Side-chain swaps in a minibinder against an OsmC-like family protein

The target was a bacterial OsmC-like family protein: MSPDGFAQDVLVAGVHQMKADEPEDVGGTNSGPTPYQFLAAGLGACTAMTIRLYARRKKIPLDHVSVSVRHDKRHAIGCESCENSEAKIDHFQRDIRLRGDLTEEQIASLVAIADKCPVHRTLEQRSHISTTRVD

The starting minibinder was: GVDLRGMTPAELDRWFEEHDGGQPPAPIPAGHYSAEKRRRYALMDEILAVLAEVPPELEAIAESLFLYANEAAMTQNSEEVDRLYRLAMQRR

Computed backbone of the complex, before any changes:
């Protein structure tokens, strides 16, 4: 582990090796997604996969789906003038691009099903996190 | 860094085509799936095939089953995928 950097090897499900890092302007090497970019990627993947599976079930002629997700911290709605930071929430902006010979009704249904992906629900709900030290 | 565990083999092929310019990945990534995960994908494919053929008056039920199956597959709940597969087969 570099004492002056953020780059970190990440092992997912015991088999998927990835890197996490930070941008160079905060002392990283930009060699992988940031922690919050991993969260955004999970939402994006879930969204794209759900849309494609739904299109397959409905026999909608979807040629391509692209999902871009950005994250930031925002003040809660109606609290932009609050003096403390407890009013901030995580905001994920999800932009969906669909290509194919699609009717407007088909487009609307594909966009609507995005809200039903499991990761979307997980991010909207409270979670429980447990921590243990292991040898 | 995208978790690809929830994709079918066909969806993985399409994803790689769109992100890699059509070059197939090294064979090692295709061998990443556990036997249990591959079985879940196969059951999910069969569930989707059944749900694609439901008549319009059963659409609300089919959509609910699709959503439950999608969630079960993504959260690695193999017992729930098995249950939904049996339920989908009963509706043929």

Every structure and binding outcome here came from prediction, and none from measurement.

The first trial made the swap p.Val54Asp in the starting binder, which served as the parent. Val54 sat in a binder loop and only grazed target Arg57. The swap was a predicted loss for binding. The variant could not be placed on the target with confidence, so the cause remained unclear, but simply putting an acid near an arginine was evidently not enough to help.

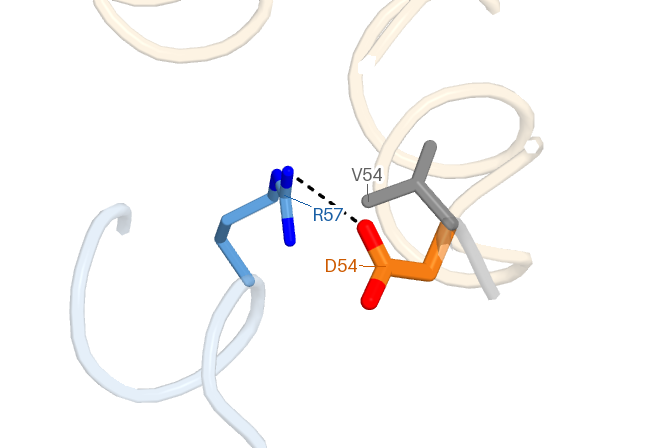
The p.Val54Asp swap beside target Arg57, with the old side chain in gray, the new one in orange and the target in blue. The close-ups each come from a single predicted structure, whose polar contacts are dashed; only those that persist from model to model count as bonds in the text.

The next trial combined p.Val54Ile + p.Glu59Gln. Besides the light contact at Val54, this involved Glu59 of binder helix 3, which formed salt bridges with target Arg57 and Lys58. Predicted binding went down. No reliable pose emerged. Glutamine has glutamate's size without its charge, so losing those bridges was a plausible cause, although the isoleucine could also have contributed.

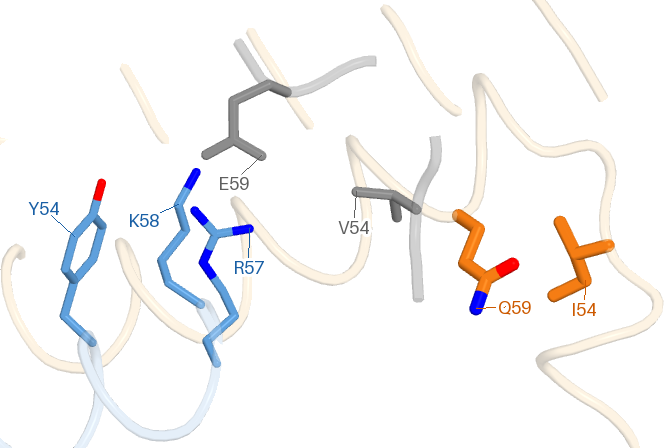
The p.Val54Ile + p.Glu59Gln variant laid onto the parent's pose, with target Tyr54, Arg57 and Lys58.

With p.His19Arg, the change fell on a binder loop residue that had no steady contact with the target. The binding prediction moved in neither direction. The variant's placement was uncertain, but indifference made sense for a position outside the interface.

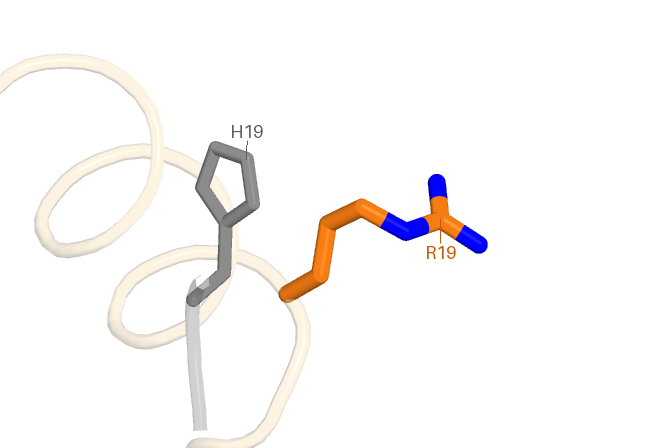
The p.His19Arg variant laid onto the parent's pose, with no target residue close enough to draw.

Another loop swap, p.Thr8Ile, replaced a binder threonine that likewise lacked a lasting partner on the target. It appeared neutral in the prediction. Again the model settled on no firm pose, and there was no sign that the extra hydrophobic surface had found a use.

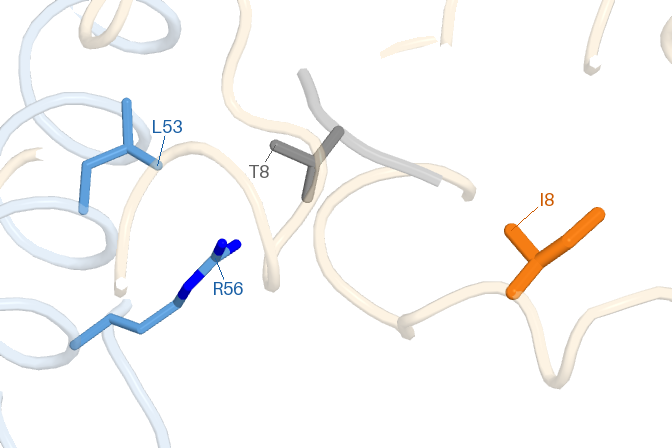
The p.Thr8Ile variant superposed on the parent's pose, with target Leu53 and Arg56.

The pair p.His32Gln + p.Glu63Asp altered two binder helices. His32, in helix 2, made no steady target contact, while Glu63, in helix 3, brushed target Tyr54, Arg57 and Ile113. The combination was computed to be binding-neutral. Without a trustworthy pose, the reach of the shorter acid could not be judged, and the parent was kept.

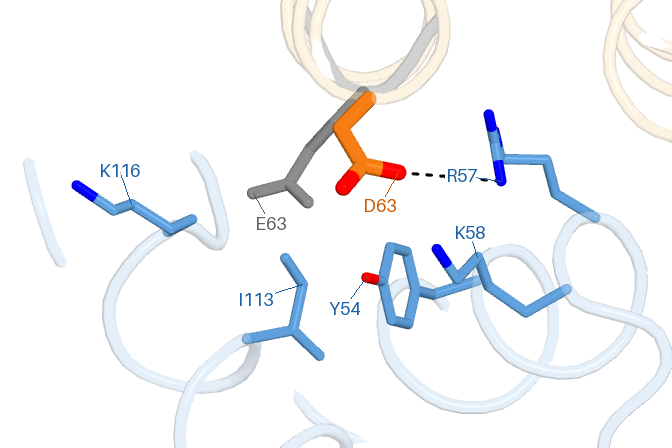
The p.Glu63Asp swap among target Tyr54, Arg57, Lys58, Ile113 and Lys116.

Further along binder helix 3, p.Glu71Ser replaced a glutamate that lay against target Pro118 and formed a salt bridge with target Arg121. Modelled binding fell. The new contacts could not be read reliably, but serine is short and uncharged, so the likely cost was the loss of an acidic partner for the arginine.

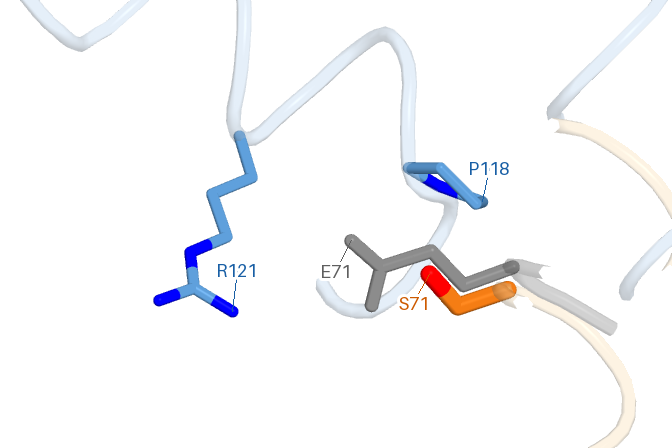
The p.Glu71Ser swap with target Pro118 and Arg121.

The swap p.Glu59Tyr changed, on its own this time, the binder glutamate that bridged to target Arg57 and Lys58. The predicted direction for binding was downward. No convincing pose was found. Both variants that removed this charge had now fared worse, which suggested that the two basic residues favored a carboxylate here, and that an aromatic ring was no substitute.

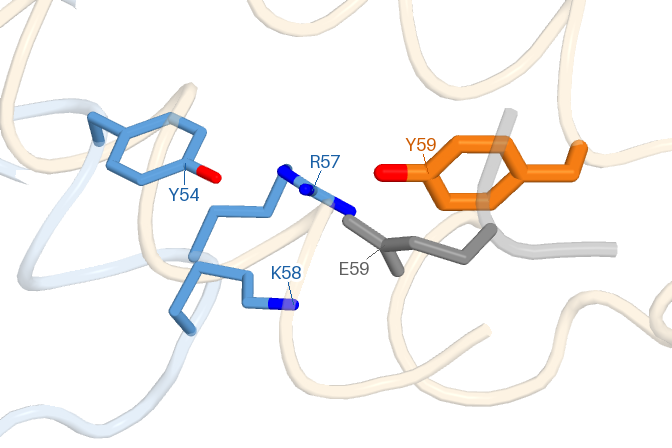
The p.Glu59Tyr variant laid onto the parent's pose, with target Tyr54, Arg57 and Lys58.

Next, p.Met7Val shortened a binder loop residue that had no consistent contact with the target. It appeared to leave computed binding about where it was. The pose shifted, but the valine found no steady partner either, which probably explained the lack of effect. The starting design remained the parent.

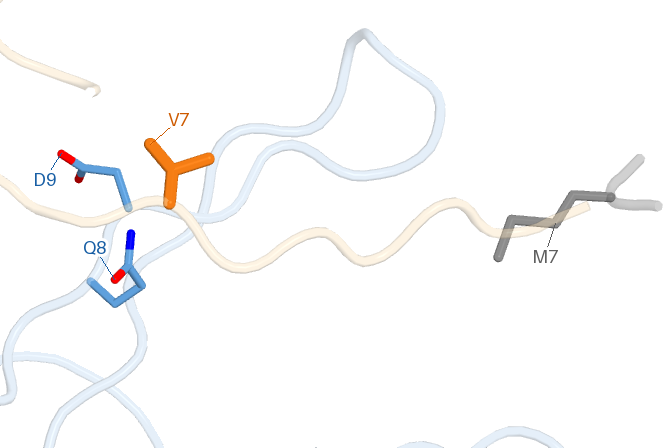
The p.Met7Val swap with the old binder laid onto the new pose, near target Gln8 and Asp9.

In binder helix 2, p.Ser34Phe replaced a small polar residue that made no stable target contact. This was a large predicted gain for binding. The phenylalanine settled against Val15 and His16 on a target strand, and the pose shifted. Elsewhere, binder Met7 gained a backbone hydrogen bond to target Arg126, while binder Leu12 rested on target His128 and binder Asp13 hydrogen-bonded to it. The ring probably buried a patch that serine was too small to cover, widening the interface. This variant became the parent.

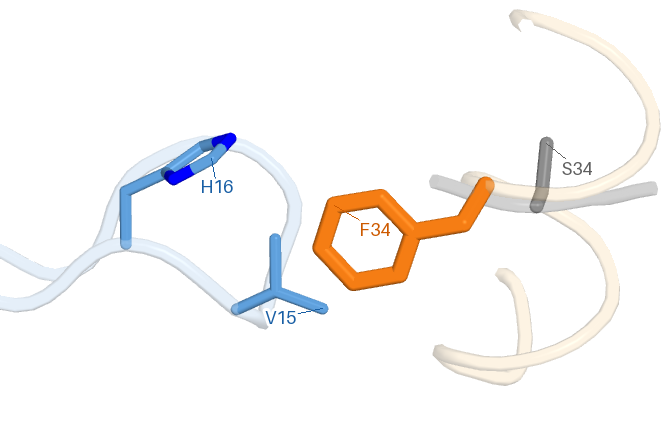
The p.Ser34Phe swap with target Val15 and His16.

On that background came p.Glu79Arg + p.Arg91Leu, both in binder helix 4, where neither original residue steadily engaged the target. Predicted binding went up. Neither new side chain engaged it either. Binder Glu63 gained a salt bridge to target Arg57, while the recently acquired contacts with target Arg126 and His128 disappeared, suggesting that they had been dispensable. The contacts did not clearly explain the gain, and neither swap could be credited alone. Both were carried forward in the new parent.

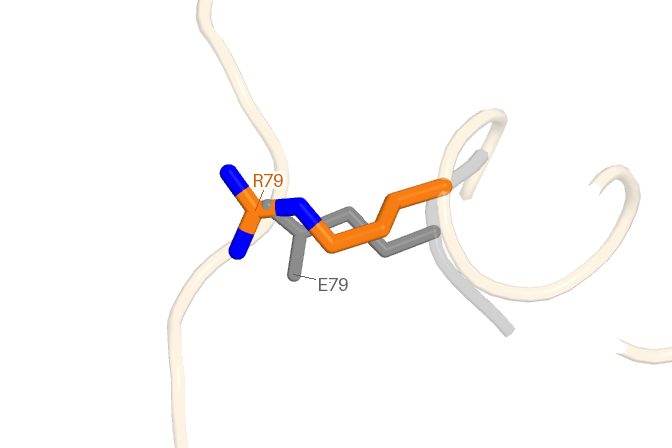
The p.Glu79Arg swap, with no target residue near enough to draw.

The swap p.Leu51Met exchanged a leucine in binder helix 2 that leaned on target Arg57. The binding prediction pointed downward. Methionine still lay against the arginine, but nearby binder Leu48 lost its contact with target Leu53. The branched leucine may have supported the local packing better than a flexible, unbranched chain of similar hydrophobicity.

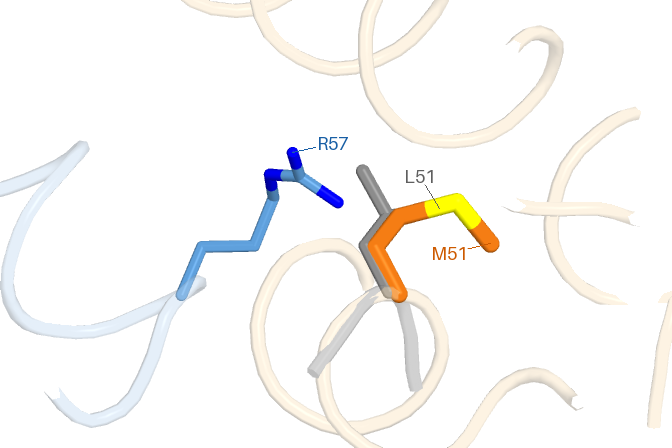
The p.Leu51Met swap beside target Arg57.

Then p.Phe34Glu replaced the binder ring that, in the current parent, rested on target Val15. In the model, this appeared to compromise binding. Glutamate made no lasting contact, and the neighboring binder Tyr33 lost both its packing against target Ala13 and Val15 and its hydrogen bond to target His16. Taken with the earlier serine, this suggested that a large nonpolar group at position 34 held that stretch of helix against the strand. Phe34 was retained.

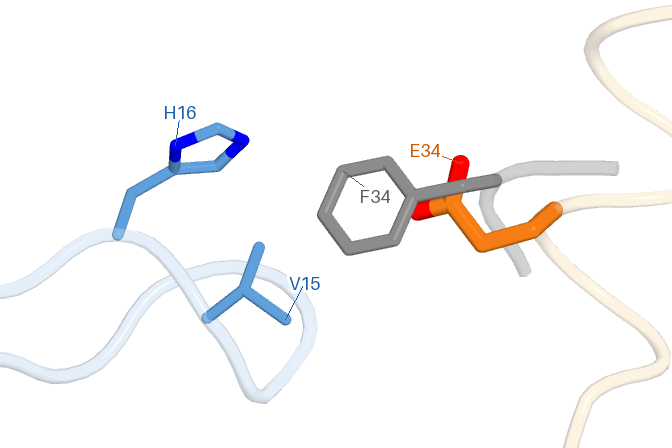
The p.Phe34Glu swap with target Val15 and His16.

The following trial made p.Ala52Ser + p.Phe66Trp. Ala52, in binder helix 2, touched target Arg57, and Phe66, in binder helix 3, nestled among target Leu53, Tyr54 and Arg57. Together the swaps were a loss for predicted binding. Both new residues kept those contacts, and the tryptophan also reached target Ile113, but binder Leu48 again parted from target Leu53. The larger ring may have crowded its surroundings, or the serine hydroxyl may have suited a close packing site poorly; the trial could not separate the two.

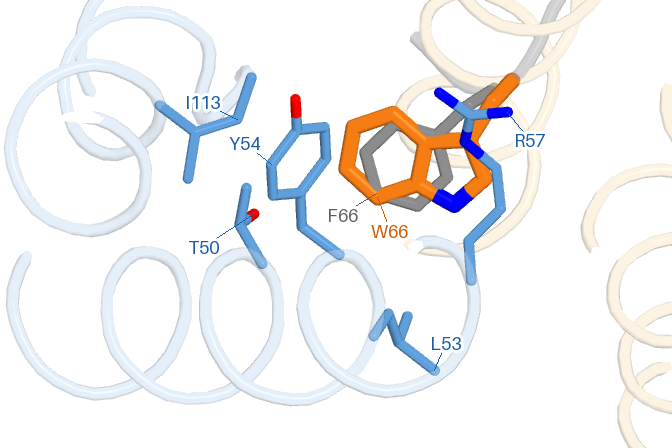
The p.Phe66Trp swap among target Thr50, Leu53, Tyr54, Arg57 and Ile113.

With p.Leu51Gln, a polar side chain took the place of the binder leucine lying against target Arg57. Computed binding dropped. Glutamine kept that packing and added a hydrogen bond to the arginine, but binder Ala52 lost its own contact with it. Since methionine and glutamine each disturbed a neighbor, leucine's shape probably mattered more than an extra hydrogen bond. The parent stayed as it was.

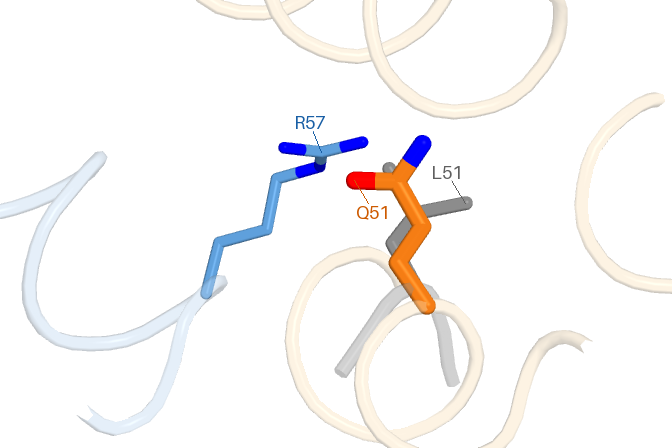
The p.Leu51Gln swap beside target Arg57.

The pair p.Glu71Asp + p.Gln76Met shortened the binder acid that met target Pro118 and Arg121, and changed a binder loop residue with no regular target contact. Predicted binding showed no clear movement either way. Aspartate preserved both the packing on the proline and the salt bridge, while the methionine found no partner. Set beside the serine result, this implied that charge mattered more than exact length at position 71. Neither swap was carried forward.

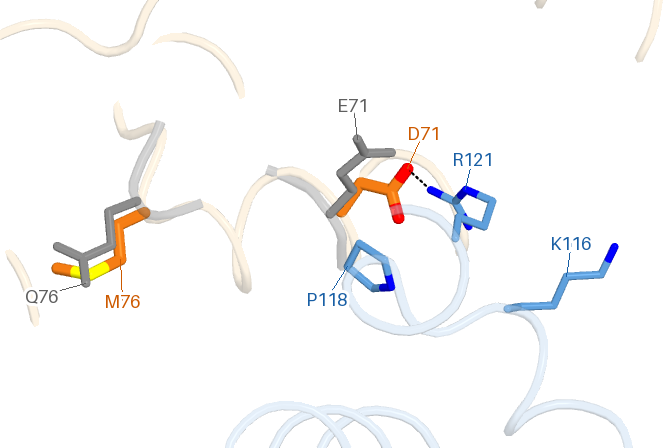
The p.Glu71Asp + p.Gln76Met swaps with target Lys116, Pro118 and Arg121.

In binder helix 3, p.Ala73Leu enlarged an alanine that had no steady contact with the target. It appeared to boost modelled binding. The leucine only just reached target Leu53, while binder Leu48 gained packing against target Arg56. With so light a direct contact, the benefit may have come from filling space at the edge of the hydrophobic patch and steadying its neighbors. The swap was kept.

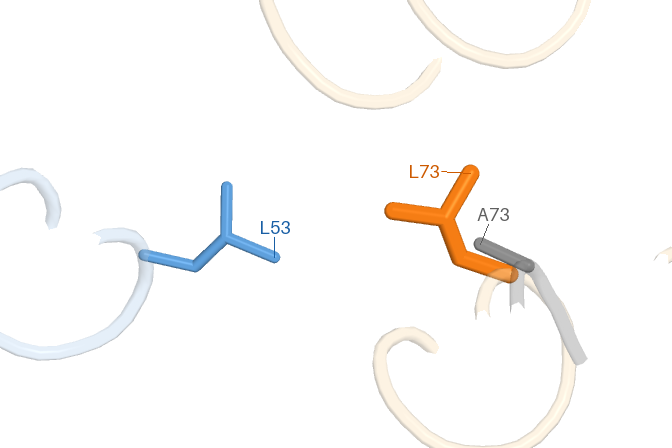
The p.Ala73Leu swap beside target Leu53.

The best design overall carried p.Ser34Phe + p.Ala73Leu + p.Glu79Arg + p.Arg91Leu. It was predicted to bind far better than the starting design, and its interface was modelled with confidence. Its sequence was: GVDLRGMTPAELDRWFEEHDGGQPPAPIPAGHYFAEKRRRYALMDEILAVLAEVPPELEAIAESLFLYANEALMTQNSREVDRLYRLAMQLR

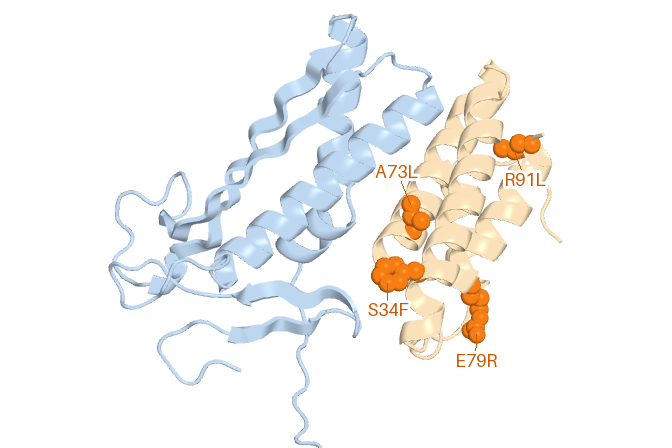
The whole final complex, with the target in pale blue, the binder in pale orange and the side chains that differ from the start as orange spheres.

Overall, the predictions favored a binder that used helices 2 and 3 to present a nonpolar center bordered by acids. At the center, binder Phe66 met target Leu53, Tyr54 and Arg57, binder Leu48 covered target Leu53 and Arg56, and binder Leu51 and Ala52 lay against target Arg57, with leucine preferred over alanine at binder position 73. Along helix 3, binder Leu67 touched target Lys116, binder Asn70 hydrogen-bonded to target Thr50, and binder Met74 covered target Cys46, Met49 and Pro118, although those positions were never varied. The largest predicted gain came from an aromatic ring at binder position 34, which joined binder Tyr33 on target Val15 and His16.

Around that center, the models paired the target's basic residues with binder acids: Asp45 with target Arg56, Glu53 with target Lys59, Glu59 with target Arg57 and Lys58, Glu63 with target Arg57, and Glu71 with target Arg121. The case for keeping the charge was strongest at binder positions 59 and 71, and aspartate seemed acceptable at the latter. The predictions disfavored neutralizing those two acids, placing an acid at binder position 34 or 54, trading binder Leu51 for a longer flexible chain, and introducing Ser52 and Trp66 into the binder together. They tended to reward nonpolar bulk at positions that had not yet reached the target, and to penalize reshaping packing that already fitted.